# Nanobody substitutions against a response regulator receiver domain

The target is a response regulator receiver domain-containing protein from Bacteroidota. The site is a largely hydrophobic helical surface bordered by loops that carry polar and charged groups.

Target sequence: MKRILIIEDDLLISSLVQFRLKKDGYETIVVKDGNEGIKAIDEENPDLIITDVMMPFRSGIEIIHHARQHKPDVPIIVLSSLGEEEEVVLEAFNLGVSDFIPKPFNPNELAIRVKRALR

Starting nanobody (VHH): EVQLVESGGRLVRTGGSLRLSCAASGYTDGTDTDGWFRQAPGKEREVVAAIDKAGEPMWYADSVKGRFTISRDNAKNTVYLQMNSLKPEDTAVYYCARHLVRRLPSGGYGSKSYWGQGTQVTVSS

This is the structural model for those sequences.
Amino acid sequence: MKRILIIEDDLLISSLVQFRLKKDGYETIVVKDGNEGIKAIDEENPDLIITDVMMPFRSGIEIIHHARQHKPDVPIIVLSSLGEEEEVVLEAFNLGVSDFIPKPFNPNELAIRVKRALR
Amino acid sequence: EVQLVESGGRLVRTGGSLRLSCAASGYTDGTDTDGWFRQAPGKEREVVAAIDKAGEPMWYADSVKGRFTISRDNAKNTVYLQMNSLKPEDTAVYYCARHLVRRLPSGGYGSKSYWGQGTQVTVSS
Repeated sequence: MKRILIIEDDLLISSLVQFRLKKDGYETIVVKDGNEGIKAIDEENPDLIITDVMMPFRSGIEIIHHARQHKPDVPIIVLSSLGEEEEVVLEAFNLGVSDFIPKPFNPNELAIRVKRALR
Repeated sequence: EVQLVESGGRLVRTGGSLRLSCAASGYTDGTDTDGWFRQAPGKEREVVAAIDKAGEPMWYADSVKGRFTISRDNAKNTVYLQMNSLKPEDTAVYYCARHLVRRLPSGGYGSKSYWGQGTQVTVSS
């Protein structure tokens, strides 16, 4: 069973992601801020990380930096608020994220991208 | 700033129908995802249905699929939940929520969720 860490402070978004992925048989862990995100990356050994860019305490870029340093083989999918944040998108690309999913998103499309990233 | 006001919750009999409305006021030039949540006594708040800005349903909880329909009217800035074939286990306070992605004054983008006060739905046997 693959374990997916979801780092998202918004209950509506995290609920959509979590319930859609549970239908595919994934184990899901939801944390609601960047500090808990860092802790979960270290302690929960996720097979894939989904992170929002804009979160309390630590940004999604800080999460990606941490994961690349400590869990370099774990794929990371970013939930992006919009493409007009070119600097954030470029930095995430340079850090080697696996995919970006713009918000609002289609939960079925997200599930396909997760499956692909886990190959 | 966005305000959400639910209406339409009331007592109905098992098998009945009800439509909830969520009127939004206070607009920004962002994009949004809207949803209905419910919370039964002693339970956590759960997502029931979600809809995108274009009016395409994104999600239904398995427990309501085929019975509930989410829709929106952008001209009225209102989101609806049509509830058919109601069961006693649908008894809960129903909340609407909007997750808004918008441009920040400092540049870049931010997001925030807004919640209504809730409307009580009670389904009697």

Numbering is sequential along each chain and follows no antibody scheme. All structures and outcomes here are computed predictions, not measurements, and real binding may differ.

In the starting model, the binder's framework residues Phe37, Val47 and Trp115 and CDR2 residues Ala50 and Trp59 cover the target helix from Leu11 to Lys23. Binder Thr31 in CDR1 rests on target Pro104, and binder Met58 in CDR2 on target Pro107. From CDR3, His99 and Ser113 hydrogen-bond to target Asp10, while Val101 and Tyr109 meet target Ser81 and Leu82. This design is the first lead, and each round is built on the current lead and compared with it.

1. His99Met + Tyr109Ala, both in CDR3, make the modelled interaction weaker. In the current lead, His99 hydrogen-bonds to target Asp10 and packs against it and Ile13, while Tyr109 covers target Leu82. The variant cannot be placed reliably, so its contacts are unknown. Methionine lacks histidine's polar ring and alanine removes most of the tyrosine, so either could be responsible. The starting design stays.

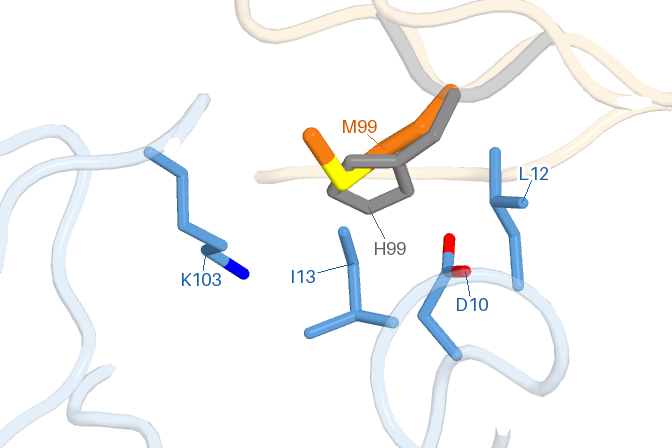
His99Met near target Asp10, Leu12, Ile13 and Lys103, with the old side chain in gray, the new one in orange and target residues in blue. Here and below, any dashes link polar atoms that lie close in one sampled model; the text goes by what most predictions agree on, which may be fewer bonds.

2. With Thr33Met + Tyr109Gln, the modelled interaction gets stronger. Thr33 in CDR1 only grazes target Leu12, Leu16 and Pro104, whereas the longer, nonpolar methionine packs against Leu12, Ile13 and Pro104. Gln109 gives up the packing on target Leu82 and sits lightly by Met54, Ser81 and Glu84. Binder Asp32 replaces Thr31 against target Pro104, and binder His99 loses its contacts with target Asp10. Better filling of the hydrophobic patch is a plausible cause, though the two substitutions cannot be separated. Both are carried forward.

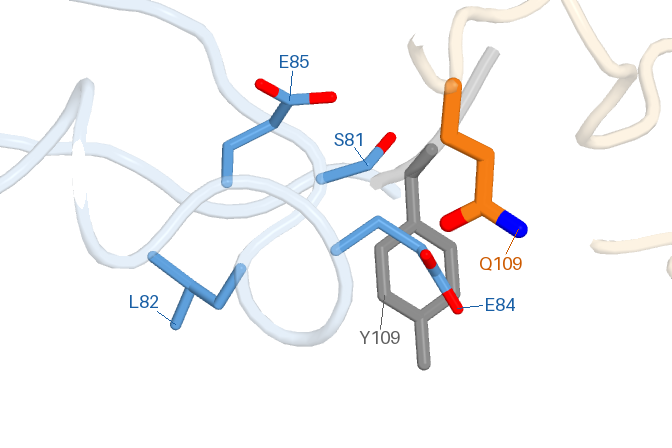
Tyr109Gln beside target Ser81, Leu82, Glu84 and Glu85.

3. Ala50Phe + Ala97Ser leave the modelled interaction much weaker. Ala50 in CDR2 contacts target Leu16, and phenylalanine extends this to Leu12 and Ser15. However, binder Trp59 comes off target Leu16, binder Asp62 loses its salt bridge to target Lys23, and binder Ser111 loses its hydrogen bond to target Lys103. Position 97, at the base of CDR3, just brushes target Leu12 either way. The large ring may wedge apart surfaces that fit closely around alanine. Neither substitution is kept.

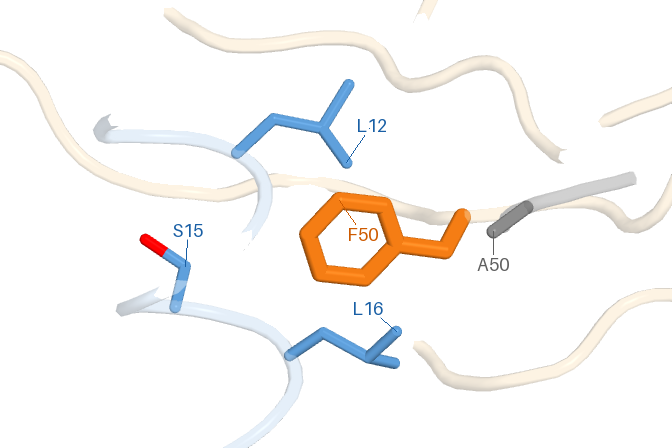
Ala50Phe with target Leu12, Ser15 and Leu16.

4. The next round tries Asp34Tyr + Met58Phe, and the modelled interaction weakens. Phe58 packs against target Pro107, which Met58 now only skims, while Tyr34 in CDR1 loses the aspartate's faint contact with target Leu12. The framework contacts also shift: binder Phe37 leaves target Leu11, and binder Val47 trades target Ser15 for Leu16. With gains and losses mixed, the contacts give no clear explanation. The current lead stands.

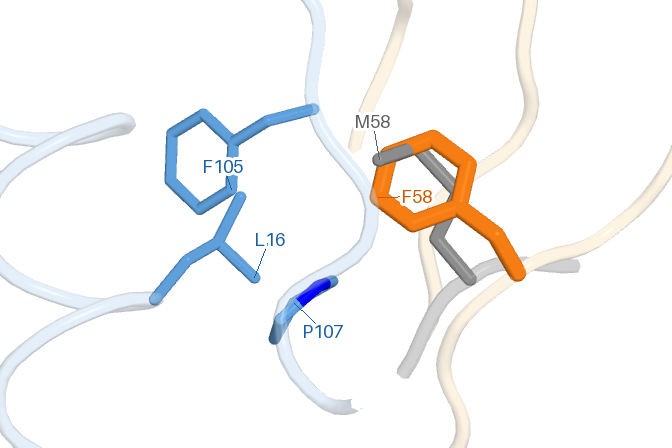
Met58Phe with target Leu16, Phe105 and Pro107.

5. Met33Trp + Ser113Asp weaken the modelled interaction sharply, and the pair is dropped. No dependable pose emerges, so only the old contacts offer clues. Met33 fits among target Leu12, Ile13 and Pro104, where a rigid indole may be too large. Ser113 in CDR3 hydrogen-bonds to target Asp10 through both backbone and side chain, and aspartate would bring a second negative charge to that spot. Either problem could be enough.

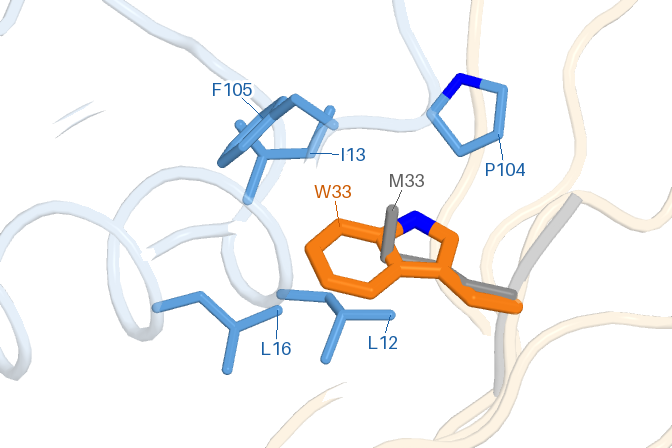
Met33Trp among target Leu12, Ile13, Leu16, Pro104 and Phe105.

6. Asp34Val + His99Met give a weaker modelled interaction. Val34 has no stable contact with the target. Met99 keeps the histidine's contact with target Ile13 and adds Pro104, but binder Met33 loses its packing on target Leu12 and Ile13. The two methionines may compete for one patch, although a cost from replacing Asp34 cannot be excluded. The current lead is unchanged.

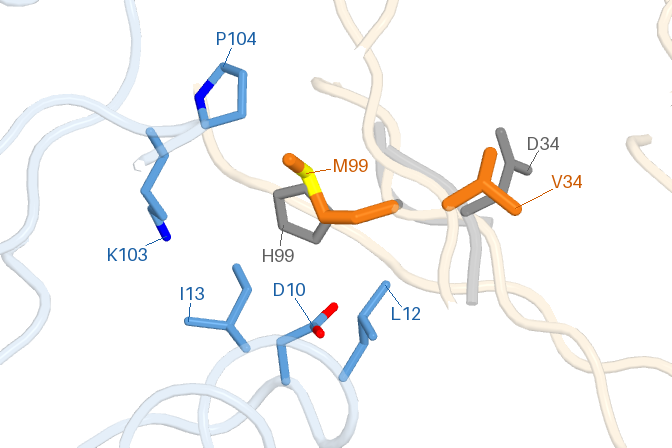
His99Met + Asp34Val with target Asp10, Leu12, Ile13, Lys103 and Pro104.

7. After Asp32Tyr + Met58Leu, the modelled interaction is stronger. Where Met58 lightly touches target Phe105 and Pro107, Leu58 packs against Asn106 and Pro107, suggesting that a compact, branched hydrophobe suits this edge of the site. Tyr32 in CDR1 makes less contact with target Pro104 than the aspartate, and binder Thr31 returns there. Binder Met33 shifts from target Ile13 to Leu16, and binder His99 regains its hydrogen bond to target Asp10. Leucine shows the more direct gain, but tyrosine may help by rearranging its loop. Both join the current lead.

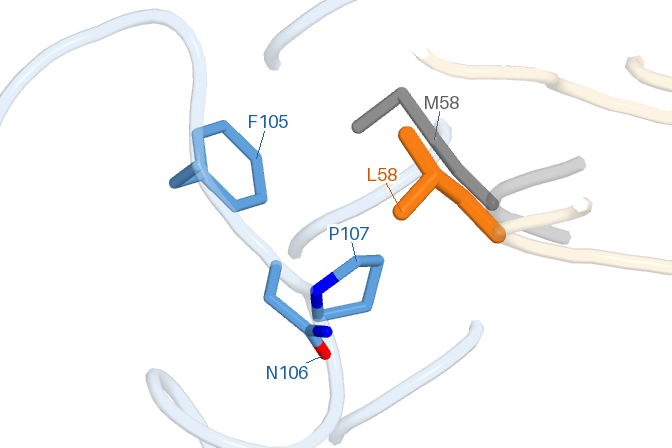
Met58Leu beside target Phe105, Asn106 and Pro107.

8. Trp59Tyr + Ser111Asn make the modelled interaction weaker. Trp59 in CDR2 spans target Leu16, Phe19, Arg20 and Lys23, and the smaller tyrosine no longer reaches Phe19. Asn111 in CDR3 preserves the serine's hydrogen bond to target Lys103. The lost aromatic contact therefore seems the likelier cause, and a new backbone hydrogen bond between binder Tyr60 and target Lys23 is apparently too little compensation. The variant is set aside.

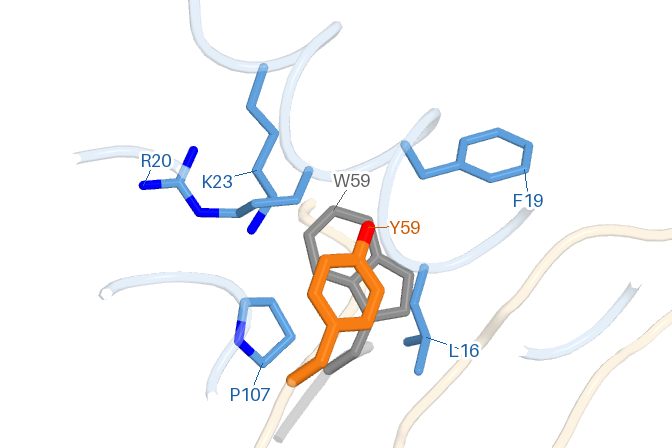
Trp59Tyr with target Leu16, Phe19, Arg20, Lys23 and Pro107.

9. With Gly107Lys + Ser113Tyr, both in CDR3, the modelled interaction becomes far weaker. The variant has no trustworthy pose. In the current lead, binder Gly107 lies at the fringe near target Glu84, where lysine might look attractive, though replacing glycine can strain a loop. Tyrosine at 113 probably cannot reproduce serine's short-range hydrogen bonding to target Asp10. That would agree with round 5, but neither round changes Ser113 alone. Both substitutions are discarded.

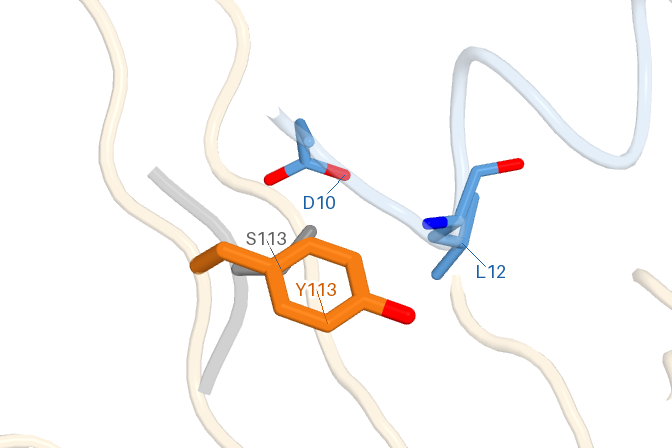
Ser113Tyr laid onto the earlier design's pose, with target Asp10 and Leu12.

10. Asp34Ser + Gln109Tyr weaken the modelled interaction. Position 34 has no lasting target contact before or after. The restored Tyr109 packs against target Gly83, where glutamine lies loosely along the same loop. Across the interface, binder Trp59 leaves target Phe19 for Pro107, and binder Leu58 loses that proline. The disturbed CDR2 packing may explain the result, though it is unclear which substitution causes it. The current lead keeps Asp34 and Gln109.

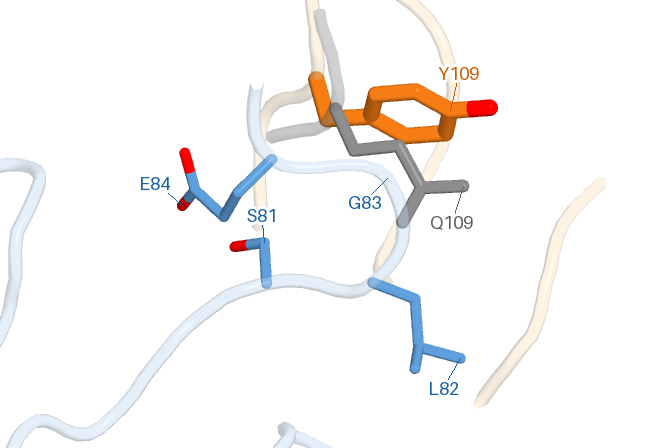
Gln109Tyr along target Ser81, Leu82, Gly83 and Glu84.

11. Leu58Thr + Arg98Phe produce a much weaker modelled interaction. The shorter, more polar Thr58 retains target Pro107 but loses Asn106. Position 98 in CDR3 hardly meets target Leu12 with either side chain. Elsewhere, binder Thr31 and Met33 come off target Pro104 and Leu12 respectively, and binder His99 loses its hydrogen bond to target Asp10. Such scattered losses could mean that Arg98 supports the binder's loops, in addition to any cost at 58. Neither change is retained.

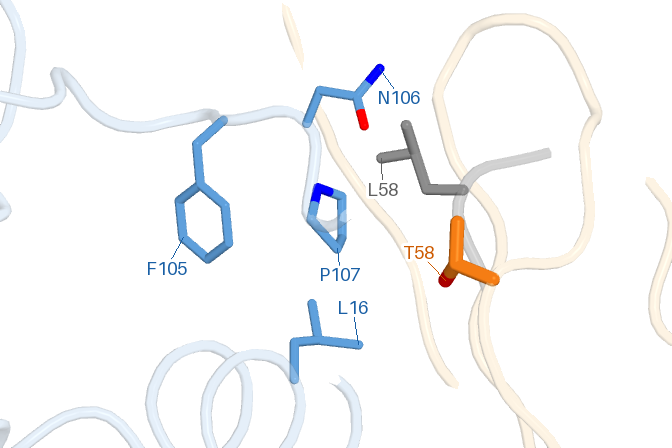
Leu58Thr with target Leu16, Phe105, Asn106 and Pro107.

12. Gly108Ile + Gly110Leu leave the modelled interaction essentially unchanged. These CDR3 glycines make glancing contact with target Glu84 and Ser81 respectively, and neither replacement settles against the target. Extra hydrophobic bulk seems to bring nothing when it finds no surface to cover. The current lead keeps its glycines.

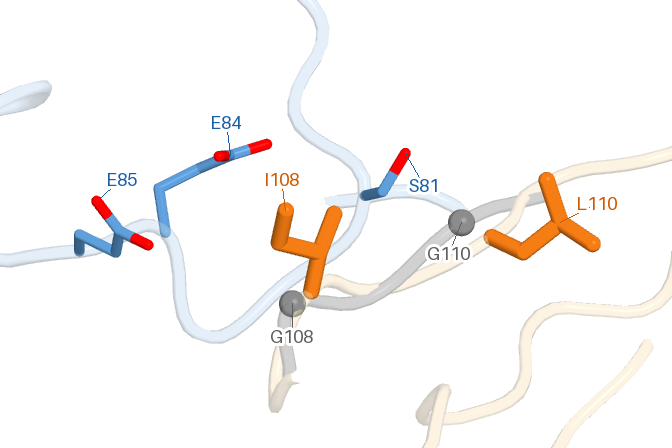
Gly108Ile + Gly110Leu near target Ser81, Glu84 and Glu85.

13. Under His99Gly + Arg103Lys, the modelled interaction gets much weaker. His99 hydrogen-bonds to target Asp10 and packs against Asp10, Leu12 and Ile13, of which glycine retains only traces. Binder Leu58 also loses target Asn106. The other CDR3 substitution preserves the charge and adds only a faint contact with target Glu84, so the space left empty at 99 is the more probable cause. The pair is rejected.

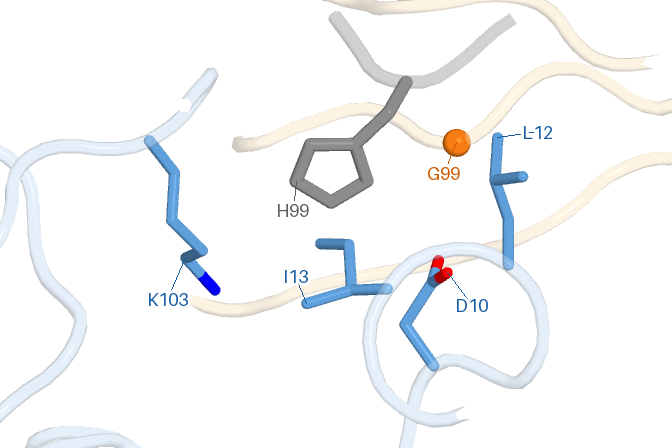
His99Gly with target Asp10, Leu12, Ile13 and Lys103.

14. Tyr32Phe + Ala97Lys greatly weaken the modelled interaction. Both original residues are marginal contacts, Tyr32 with target Pro104 and Ala97 with target Leu12, and the variant's pose is too uncertain to read. Removing a hydroxyl at 32 is chemically modest. Putting a long, charged lysine at the base of CDR3, beside a hydrophobic patch, looks more disruptive. The current lead remains.

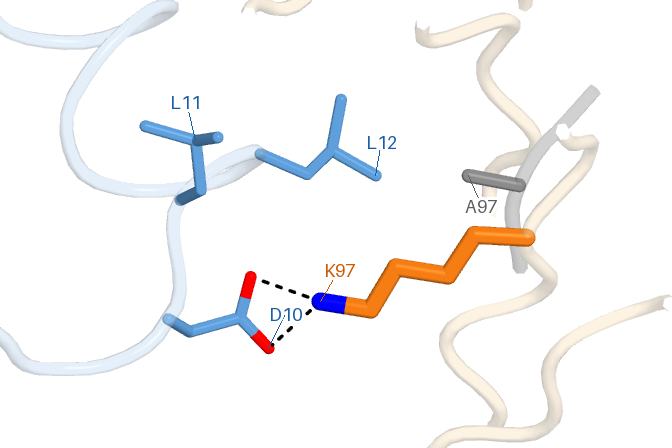
Ala97Lys near target Asp10, Leu11 and Leu12.

15. Asp29Gly + Thr31Arg, both in CDR1, strengthen the modelled interaction. Arg31 keeps the threonine's packing on target Pro104 and adds hydrogen bonds to the backbone of target Ser81 and Lys103. Arginine has the reach and the donor groups to bridge carbonyls on two loops, which plausibly explains the gain. Position 29 stays off the target, although glycine could help indirectly through loop flexibility. Both are carried forward.

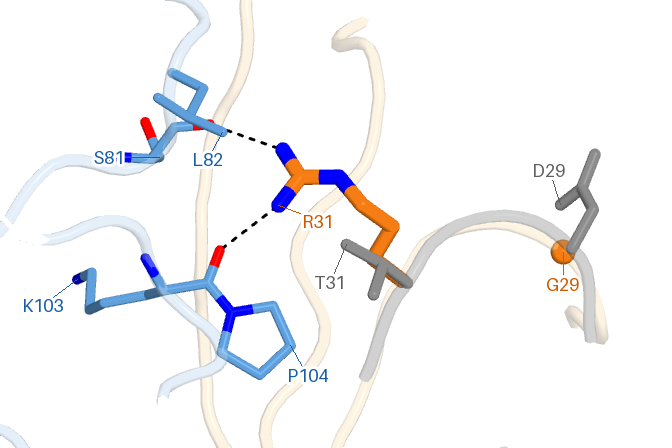
Thr31Arg + Asp29Gly with target Ser81, Leu82, Lys103 and Pro104.

16. With His99Tyr + Pro105Gly, the modelled interaction gets stronger. Tyr99 keeps the packing on target Asp10, Leu12 and Ile13, and exchanges the hydrogen bond to Asp10 for one to target Lys103, against which it also packs. Binder Val101 and Ser111 lose their contacts with that lysine, and binder Gln109 leaves target Gly83. Binder position 105 in CDR3 makes no steady contact in either form. Taken with the methionine and glycine variants, this suggests that 99 suits a polar aromatic ring, though Gly105 may contribute. Both are kept.

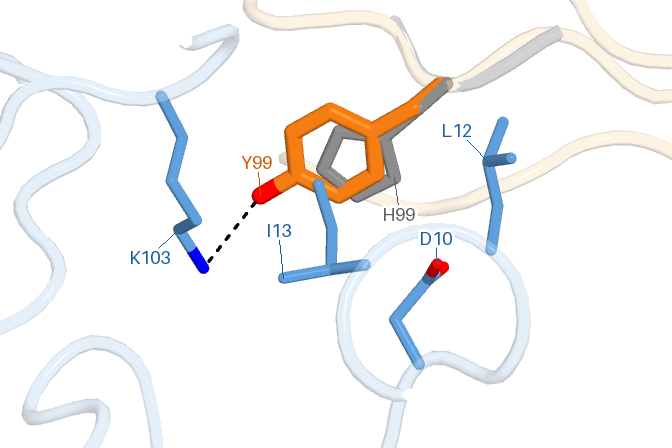
His99Tyr with target Asp10, Leu12, Ile13 and Lys103.

The round 16 design is the best overall, with a confidently predicted interface and a modelled interaction far stronger than the starting design's. It carries Asp29Gly + Thr31Arg + Asp32Tyr + Thr33Met + Met58Leu + His99Tyr + Pro105Gly + Tyr109Gln. In its model, binder Arg31 lies against target Leu82 and Pro104 and, of its backbone partners, retains target Lys103.

Final sequence: EVQLVESGGRLVRTGGSLRLSCAASGYTGGRYMDGWFRQAPGKEREVVAAIDKAGEPLWYADSVKGRFTISRDNAKNTVYLQMNSLKPEDTAVYYCARYLVRRLGSGGQGSKSYWGQGTQVTVSS

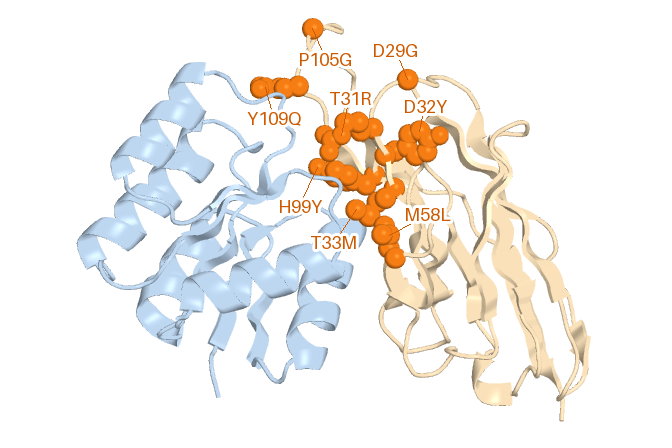
The whole final complex, with the target in pale blue, the binder in pale orange and side chains that differ from the start as orange spheres.

For this target, the predictions favor hydrophobic coverage of the helix, with hydrogen bonds to the loops around it. Binder Phe37, Val47 and Trp115 supply framework packing, although none is varied here. The preferred side chains are a flexible hydrophobe such as methionine at 33, a small residue at 50, leucine at 58, and tryptophan at 59, broad enough to reach target Phe19. Toward the loops, the models favor a long hydrogen-bond donor at 31, a polar aromatic at 99 and serine at 113 facing target Asp10. Designs with glutamine at 109 fare better than those with tyrosine.

The predictions disfavor bulk at binder positions 50 and 113, tryptophan at 33, lysine at 97, an acid facing target Asp10 and loss of the ring at 99. Variants replacing binder Asp34 or Arg98 also fare worse, although these residues hardly contact the target. Because every substitution is tested with a partner, each of these preferences remains an inference.